A phenylalanine set among acidic residues is the most distinctive feature of this site on an acyl carrier protein from Burkholderia. The binder is an antibody Fv. Nothing here is measured: the structures and every effect on binding are computed predictions.

Target sequence: MTHTIDITETIHNTCRSVLGIPDLQSDEDFFERGVSSLTIVELQIQIEQLVQRQVPTSKLMAAPTVQGWSQVYREAAAS

Starting design: VH: QVQLVQSGSELKKPGASVKVSCKASGYTFTDRTMNWVRQAPGQGLEWMGWIKPKIGMLTYAQGFTGRFVFSLDTSVSTAYLQISSLKAEDTAVYYCARKLRVRPGRYSSLTGLDVWGQGTTVTVSS VL: DIQMTQSPSTLSASVGDRVTITCRASQSVSNGLAWYQQKPGKAPKLLIYKASNLQSGVPSRFSGSGSGTEFTLTISSLQPDDFATYYCQQDFLIPRTFGQGTKLEIK

Folding the sequences together gives this model.
């Protein structure tokens, strides 16, 4: 049985794992939780491998939350 | 008794500078993002940007990259807005406003601005 | 930038009326939507955050709903203290943007 990949859940789980913040909520600002800009770029690389979509880093910085990134990646064209 | 108290109204000529202060009390100053909002006479609200005091991160809306400078002095729990080379179109009420935090230890970015300063009127005329 | 459009621009109503103000975003802002009340000469006051959450100290006659691009603020039974200008604000993307405002006037 094949399941469609949930972009939001994939991003959320990847963020919690990579950032080491297991209680991260989808509306929390990554920078307020102490995440550096370098870590954001590293996270972007890993997420894009999983969801097979690419977006400008500037769009991710405009909404630095799981909720914001989920919308950005859902709106992006599949690569 | 959380409050933001802004400096008094200013009357300036074109080309001058102004520095608006916003002193916070009743909470830990570094726990909340500080926003600046402009309201020209008879107009709506316009977001100018914010400063995140804990990490020193500044963000300006596009129209406010240049003559507008946010700063802060955490030792006196005060945020500042400096406007240089004042123009007549800078005439407005300038508000500082802090970001709501719903629960301790949570950093939601979707919460709005829960406490506002009383506003500082800057009037620029020849 | 996300444009926020409120309707109506002006609304006349009587004490006791049910009032609805709408806010439309030019693209989805998820549930990142706040509502403010502003009286002449005063700073705005936060009413609603995350589209539907009532801020502490705000009377329960205020409620918010919606997500994505369409949002409403409802006052179930208008009181004299409620005559003011109301603003929505998207709080999802940088830059944050406000609606142009809705002036609620006594009929």
């Amino acid at each position: 049985m094949t399941h469609t990949i949930d972009i939001t859940e994939t991003i959320h789980n990847t963020c919690r794992s990579v950032l080491g913040i297991p209680d991260l909520q989808s509306d929390e600002d990554f920078f307020e939780r102490g995440v550096s800009s370098l870590t954001i770029v590293e996270l972007q690389i890993q997420i894009e491998q999983l969801v097979q979509r690419q977006v400008p880093t500037s769009k991710l910085m405009a909404a630095p939350t799981v909720q914001g990134w989920s919308q950005v990646y859902r709106e992006a064209a599949a690569s | 008794q959380v409050q933001l108290v802004q400096s008094g109204s200013e009357l300036k000529k074109p080309g001058a500078s102004v520095k608006v202060s916003c002193k916070a009390s009743g909470y830990t100053f570094t726990d909340r993002t500080m926003n600046w909002v402009r309201q020209a006479p008879g107009q709506g609200l316009e977001w100018m940007g914010w400063i995140k005091p804990k990490i020193g991160m500044l963000t300006y809306a596009q129209g406010f990259t240049g003559r507008f400078v946010f700063s802060l002095d955490t030792s006196v729990s005060t945020a500042y807005l400096q406007i240089s080379s004042l123009k007549a179109e800078d005439t407005a009420v300038y508000y500082c406003a802090r970001k709501l935090r719903v629960r301790p230890g949570r950093y939601s970015s979707l919460t709005g601005l829960d406490v506002w300063g009383q506003g500082t009127t800057v009037t620029v005329s020849s | 930038d996300i444009q926020m459009t409120q309707s109506p621009s002006t609304l006349s109503a009587s004490v006791g009326d049910r009032v609805t103000i709408t806010c439309r975003a030019s693209q989805s802002v998820s549930n990142g939507l706040a509502w403010y009340q502003q009286k002449p000469g005063k700073a705005p006051k936060l009413l609603i955050y995350k589209a539907s959450n009532l801020q502490s100290g705000v009377p329960s006659r205020f409620s918010g709903s919606g997500s994505g691009t369409e949002f409403t603020l409802t006052i179930s039974s208008l009181q004299p203290d409620d005559f003011a200008t109301y603003y929505c604000q998207q709080d999802f993307l940088i830059p944050r943007t406000f609606g142009q405002g809705t002036k609620l006037e006594i009929k």

Numbering is sequential along each chain. Binder residues are labelled VH or VL, and unlabelled residues belong to the target.

At the start, CDR-H2 covers that phenylalanine, Phe31, and CDR-H3 runs along the acidic stretch from Asp27 to Glu32. VL holds a second patch, from Ala62 to Gln71. Each variant is made from the incumbent, the best design so far, and compared with it.

## Variant 1: VH 108, VL 30 and 94

Combining VH Ser108→Ile, VL Ser30→Asp and VL Ile94→Met gives far worse predicted binding. In the incumbent, VH Ser108 hydrogen-bonds to Asp27, VL Ser30 hydrogen-bonds to Gln67, and VL Ile94 rests on Ala62. The variant has no reliable pose. Losing a hydroxyl beside Asp27 could be costly, but the changes cannot be separated.

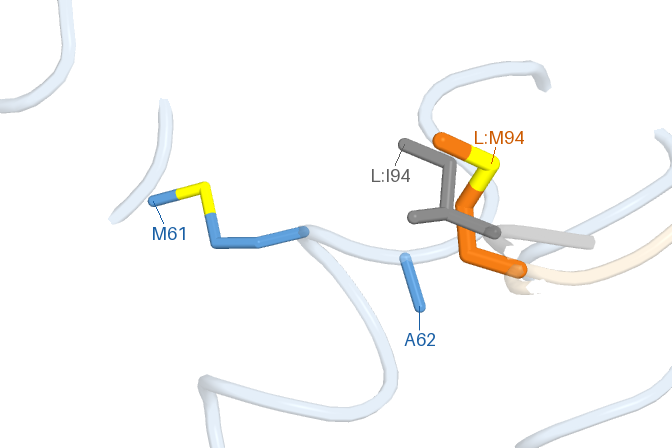
VL Ile94→Met near Met61 and Ala62, with the old side chain gray, the new one orange and target residues blue. Here and below, any dashes link polar atoms that lie close in one sampled model; the description keeps to bonds found in a majority of the models.

## Variant 2: VL 94

VL Ile94→Lys is predicted to make a worse binder. The isoleucine, in CDR-L3, packs against Ala62 and shares a backbone hydrogen bond with it. Lysine could keep that bond, so the cost may lie in putting a charge on a nonpolar surface, though its placement is uncertain.

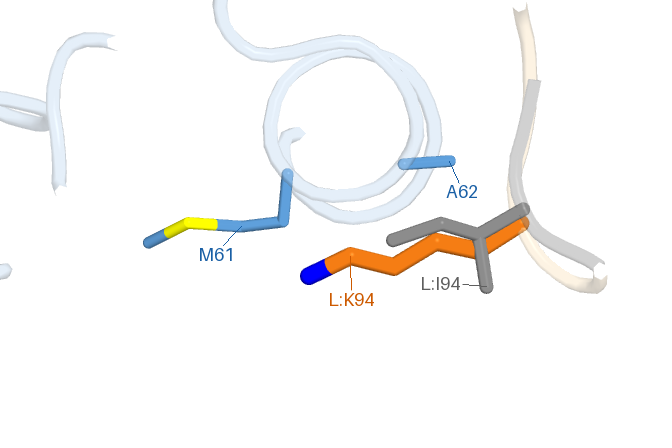
VL Ile94→Lys beside Met61 and Ala62.

## Variant 3: VL 92

VL Phe92→Tyr sharply reduces predicted binding. The phenylalanine lies across Gln67, Gly68 and Gln71, where glycine's missing side chain lets a ring approach the helix closely. The added hydroxyl may not fit, but no dependable pose is available to confirm this.

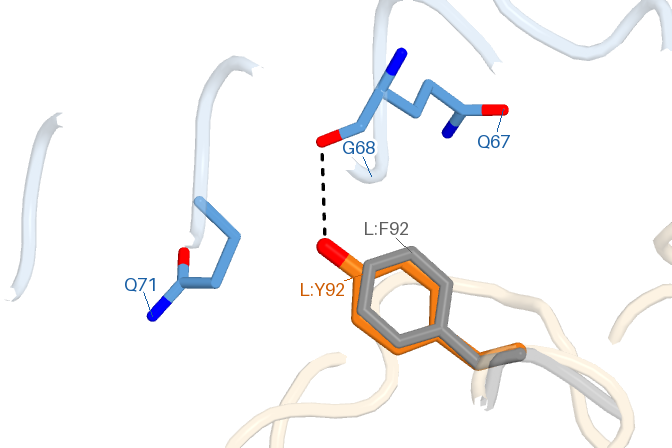
VL Phe92→Tyr with Gln67, Gly68 and Gln71.

## Variant 4: VH 107, VL 28 and 92

With VH Tyr107→Asp, VL Ser28→Gln and VL Phe92→Tyr, the binder is expected to fall far short of the incumbent. VH Tyr107 packs on Glu32 and Arg33, and VL Ser28 hydrogen-bonds to Gln71, but their replacements cannot be located with confidence. Aspartate would add negative charge to an acidic region, although VL Tyr92 alone already suffices for a large loss.

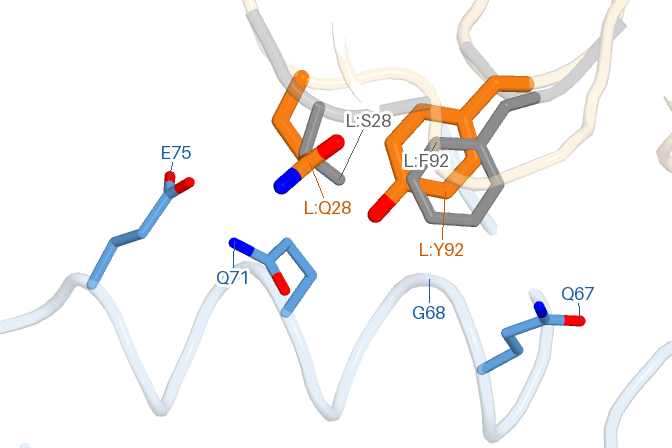
VL Phe92→Tyr and VL Ser28→Gln near Gln67, Gly68, Gln71 and Glu75.

## Variant 5: VH 106, VL 31 and 92

The variant with VH Arg106→His, VL Asn31→His and VL Phe92→Ile probably binds much less strongly. The changes disturb VH Arg106's contact with Gln25, VL Asn31's hydrogen bond to Gln67 and the ring over Gly68. No clear pose emerges to show which matters most.

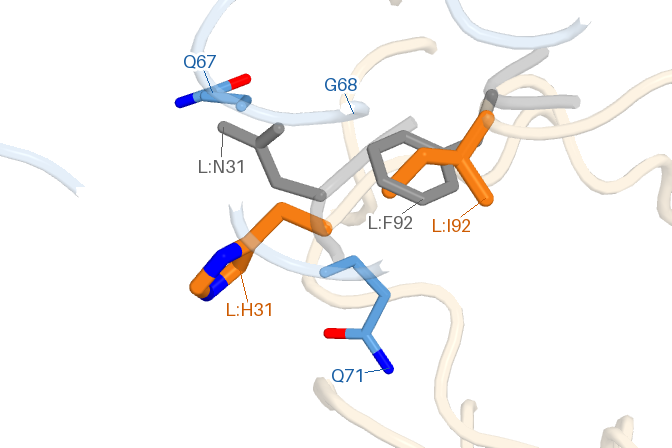
VL Phe92→Ile and VL Asn31→His beside Gln67, Gly68 and Gln71.

## Variant 6: VH 52 and 107, VL 94

Following VH Lys52→Leu, VH Tyr107→Arg and VL Ile94→Lys, the modelled complex is more stable, and this variant becomes the incumbent. VH Leu52 gives up salt bridges to Asp29 and Glu32 and packs on Phe31. VH Arg107 trades the tyrosine's contacts for salt bridges to Asp23 and Glu28, despite sitting near the positive Arg33. VL Lys94 keeps its hold on Ala62 and pairs with Asp29.

Elsewhere, VH Lys99 forms a salt bridge to Glu32, while the hydrogen bonds from VH Thr33 to Glu32 and from the VL Ser28 side chain to Gln71 disappear. Both acids released by VH Lys52 thus find new partners. VL Lys94 is unfavorable alone, so either context changes its effect or the VH changes outweigh it.

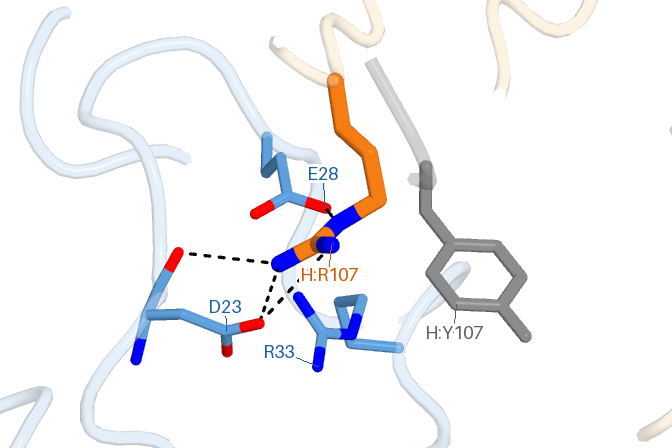
VH Tyr107→Arg near Asp23, Glu28 and Arg33, with the old binder laid onto the new pose.

## Variant 7: VH 108 and 110, VL 28

Together, VH Ser108→Leu, VH Leu110→Ala and VL Ser28→Arg give far worse computed binding. Both VH residues contact Asp27: leucine cannot supply the serine's hydrogen bond, and alanine offers less packing surface. VL Ser28's backbone bonds to Gln71. Weakened contact with Asp27 is a plausible cause, but the new pose is unresolved.

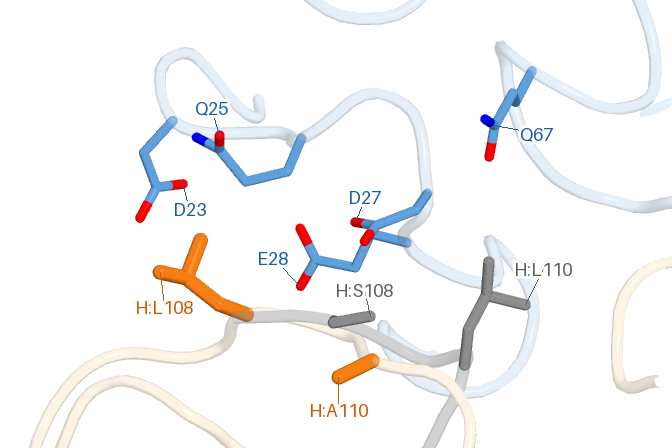
VH Ser108→Leu and VH Leu110→Ala around Asp27, with Gln25, Glu28 and Gln67.

## Variant 8: VH 99

VH Lys99→Arg makes a much poorer binder in the prediction. The lysine, in CDR-H3, packs against Glu32 and forms a salt bridge with it. Arginine keeps the charge yet yields no trustworthy pose, suggesting that size and geometry matter too.

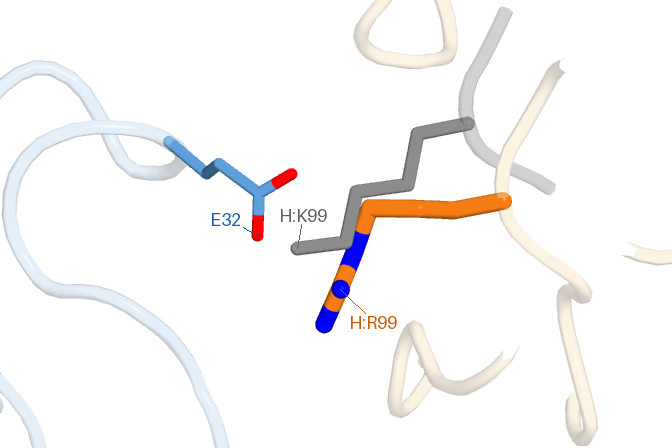
VH Lys99→Arg beside Glu32.

## Variant 9: VH 106 and 107, VL 94

The combination of VH Arg106→Thr, VH Arg107→His and VL Lys94→Leu greatly reduces predicted binding. The original residues engage Gln25, the Asp23 and Glu28 pair, and Asp29, respectively. Stripping so much positive charge from an acidic interface may explain the loss, though the variant's contacts remain uncertain.

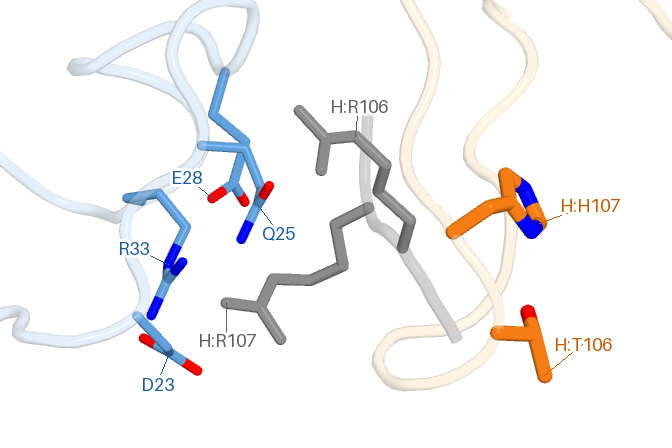
VH Arg107→His and VH Arg106→Thr near Asp23, Gln25, Glu28 and Arg33, with the variant laid onto the earlier design's pose.

## Variant 10: VL 92

With VL Phe92→Leu, the modelled binder badly underperforms the incumbent and has no settled pose. Leucine is hydrophobic but lacks the flat face that covers Gln67, Gly68 and Gln71. Taken with the tyrosine result, this suggests a close fit to phenylalanine's shape.

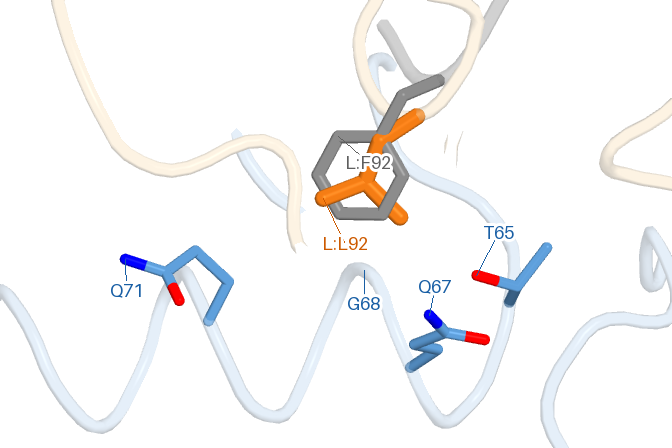
VL Phe92→Leu with Thr65, Gln67, Gly68 and Gln71.

## Variant 11: VL 93

The VL Leu93→Trp variant probably binds far more strongly, and it becomes the incumbent. By now the leucine touches only Ala63, whereas tryptophan spans Ala62, Ala63, Gln71 and Val72. Its broad ring appears to cover a largely nonpolar surface that leucine leaves open. VL Phe92 loses contact with Gln71, and VH Trp50 gains contact with Glu32.

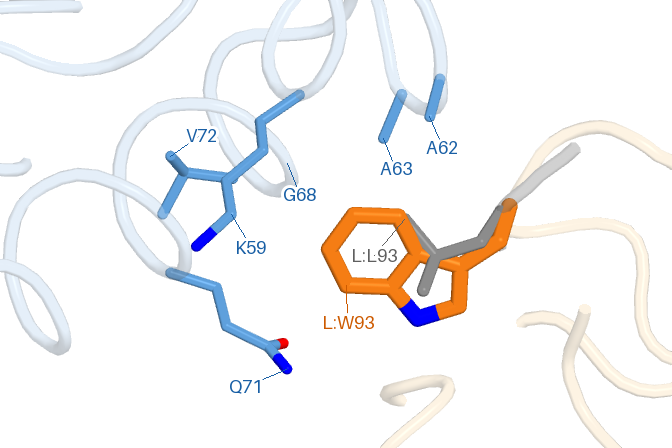
VL Leu93→Trp among Ala62, Ala63, Gly68, Gln71 and Val72.

## Variant 12: VL 28

Following VL Ser28→Gly, the computed complex is about equally stable, so serine stays. Either residue only grazes Gln71, suggesting that this CDR-L1 side chain now contributes little.

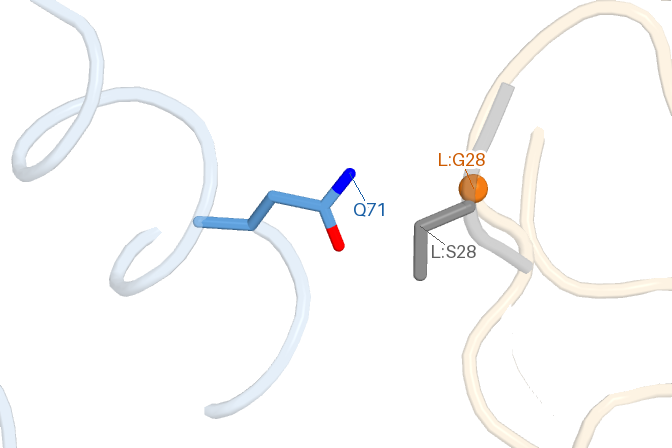
VL Ser28→Gly near Gln71.

## Variant 13: VH 101, VL 91 and 94

With VH Arg101→Gln, VL Asp91→Asn and VL Lys94→Ile, predicted binding is better, and all of these changes carry forward. VH 101 and VL 91 make no persistent target contact before or after. The restored isoleucine gives up the Asp29 salt bridge, keeps its contacts with Ala62 and adds packing on Pro64. Meanwhile, VH Lys54 gains a hydrogen bond to the Glu32 backbone, and VH Thr33 and VH Trp50 stop packing on Glu32.

The result agrees with the preference for isoleucine in variant 2, but indirect effects from the other changes may contribute.

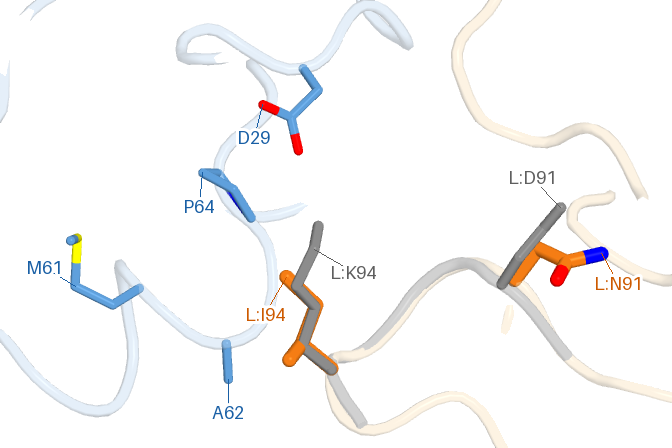
VL Lys94→Ile and VL Asp91→Asn near Asp29, Met61, Ala62 and Pro64.

## Variant 14: VH 99 and 110, VL 92

VH Lys99→Leu, VH Leu110→Tyr and VL Phe92→Met together make a far weaker predicted binder. VH Leu99 loses the Glu32 salt bridge, and VL Met92 keeps Gln67 but leaves Gly68. VH Tyr110 stays on Asp27, adding contact with Gln67 and a hydrogen bond to Thr65. These gains apparently cannot offset the losses, which extend to contacts made by VH Lys54, VH Ile55 and VH Arg106.

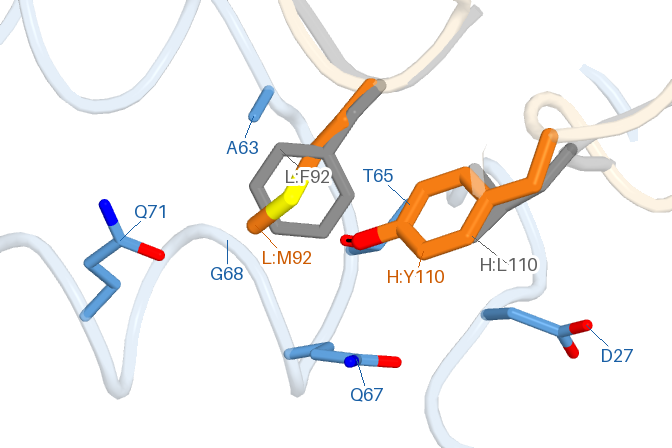
VL Phe92→Met and VH Leu110→Tyr near Asp27, Thr65, Gln67 and Gly68.

## Variant 15: VH 52

VH Leu52→Glu strongly reduces modelled binding. Leucine packs on Phe31 and Glu32, while glutamate touches only Glu32, placing like charges together. Neighboring CDR-H2 contacts also go: VH Lys54 releases the Glu32 backbone, and VH Ile55 leaves Phe31 and Gly34. Repulsion and lost hydrophobic cover probably both contribute.

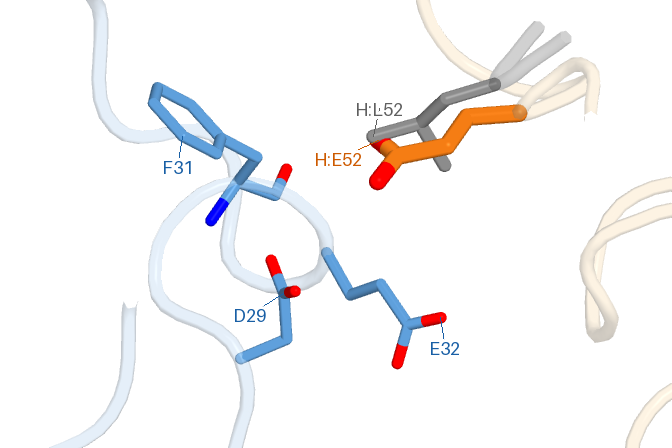
VH Leu52→Glu beside Asp29, Phe31 and Glu32.

## Variant 16: VH 108 and 110, VL 94

With VH Ser108→His, VH Leu110→Arg and VL Ile94→Met, the binder is predicted to trail the incumbent by far. VH His108 still hydrogen-bonds to Asp27, VH Arg110 leaves Asp27 for Gln67, and VL Met94 keeps Ala62 but loses Pro64. VH Arg106 gains a salt bridge to Asp23, yet VH Lys54 and VH Ile55 lose the same contacts as in variant 15. The whole interface may have shifted, and no single change can be blamed.

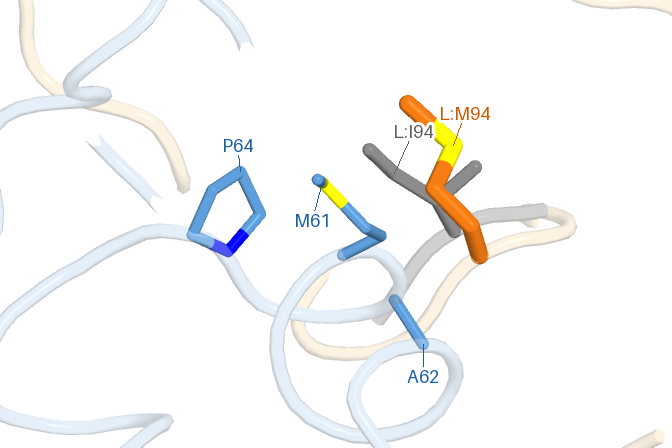
VL Ile94→Met near Met61, Ala62 and Pro64.

## The resulting design

Variant 13 is the best overall, with a confidently modelled interface and far better predicted binding than the start. It carries VH Lys52→Leu, VH Arg101→Gln, VH Tyr107→Arg, VL Asp91→Asn and VL Leu93→Trp.

Final design: VH: QVQLVQSGSELKKPGASVKVSCKASGYTFTDRTMNWVRQAPGQGLEWMGWILPKIGMLTYAQGFTGRFVFSLDTSVSTAYLQISSLKAEDTAVYYCARKLQVRPGRRSSLTGLDVWGQGTTVTVSS VL: DIQMTQSPSTLSASVGDRVTITCRASQSVSNGLAWYQQKPGKAPKLLIYKASNLQSGVPSRFSGSGSGTEFTLTISSLQPDDFATYYCQQNFWIPRTFGQGTKLEIK

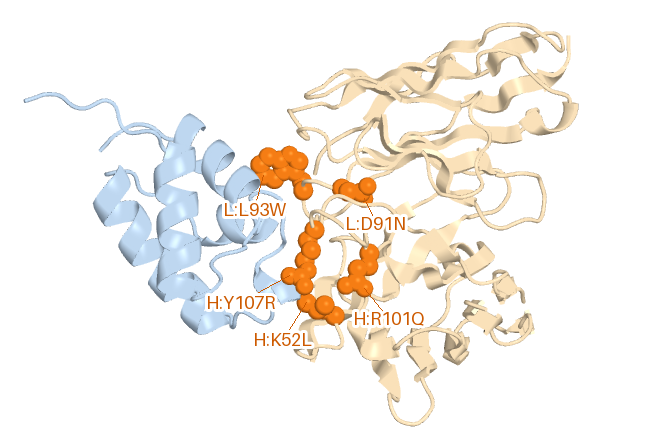
The whole final complex, with the target pale blue, the binder pale orange and side chains that differ from the start as orange spheres.

## What this target wants

The predictions favor hydrophobic cover for Phe31, supplied by VH Leu52, VH Ile55 and VH Met57. On the VL side, they favor phenylalanine at 92 over Gly68, tryptophan at 93 reaching from Ala62 to Val72, and isoleucine at 94 against Ala62 and Pro64.

The acidic stretch appears to need well-placed positive charges and hydrogen-bond donors. VH Lys99 pairs with Glu32, while VH Arg106, VH Ser108 and VL Lys50 engage Asp27, with VH Leu110 packed alongside. Support for VH Arg107 is less certain, since it arrives with other changes and its salt bridges are absent from the final model.

The predictions argue against an acid at VH 52, lysine alone at VL 94, and even conservative replacements of VH Lys99 or VL Phe92.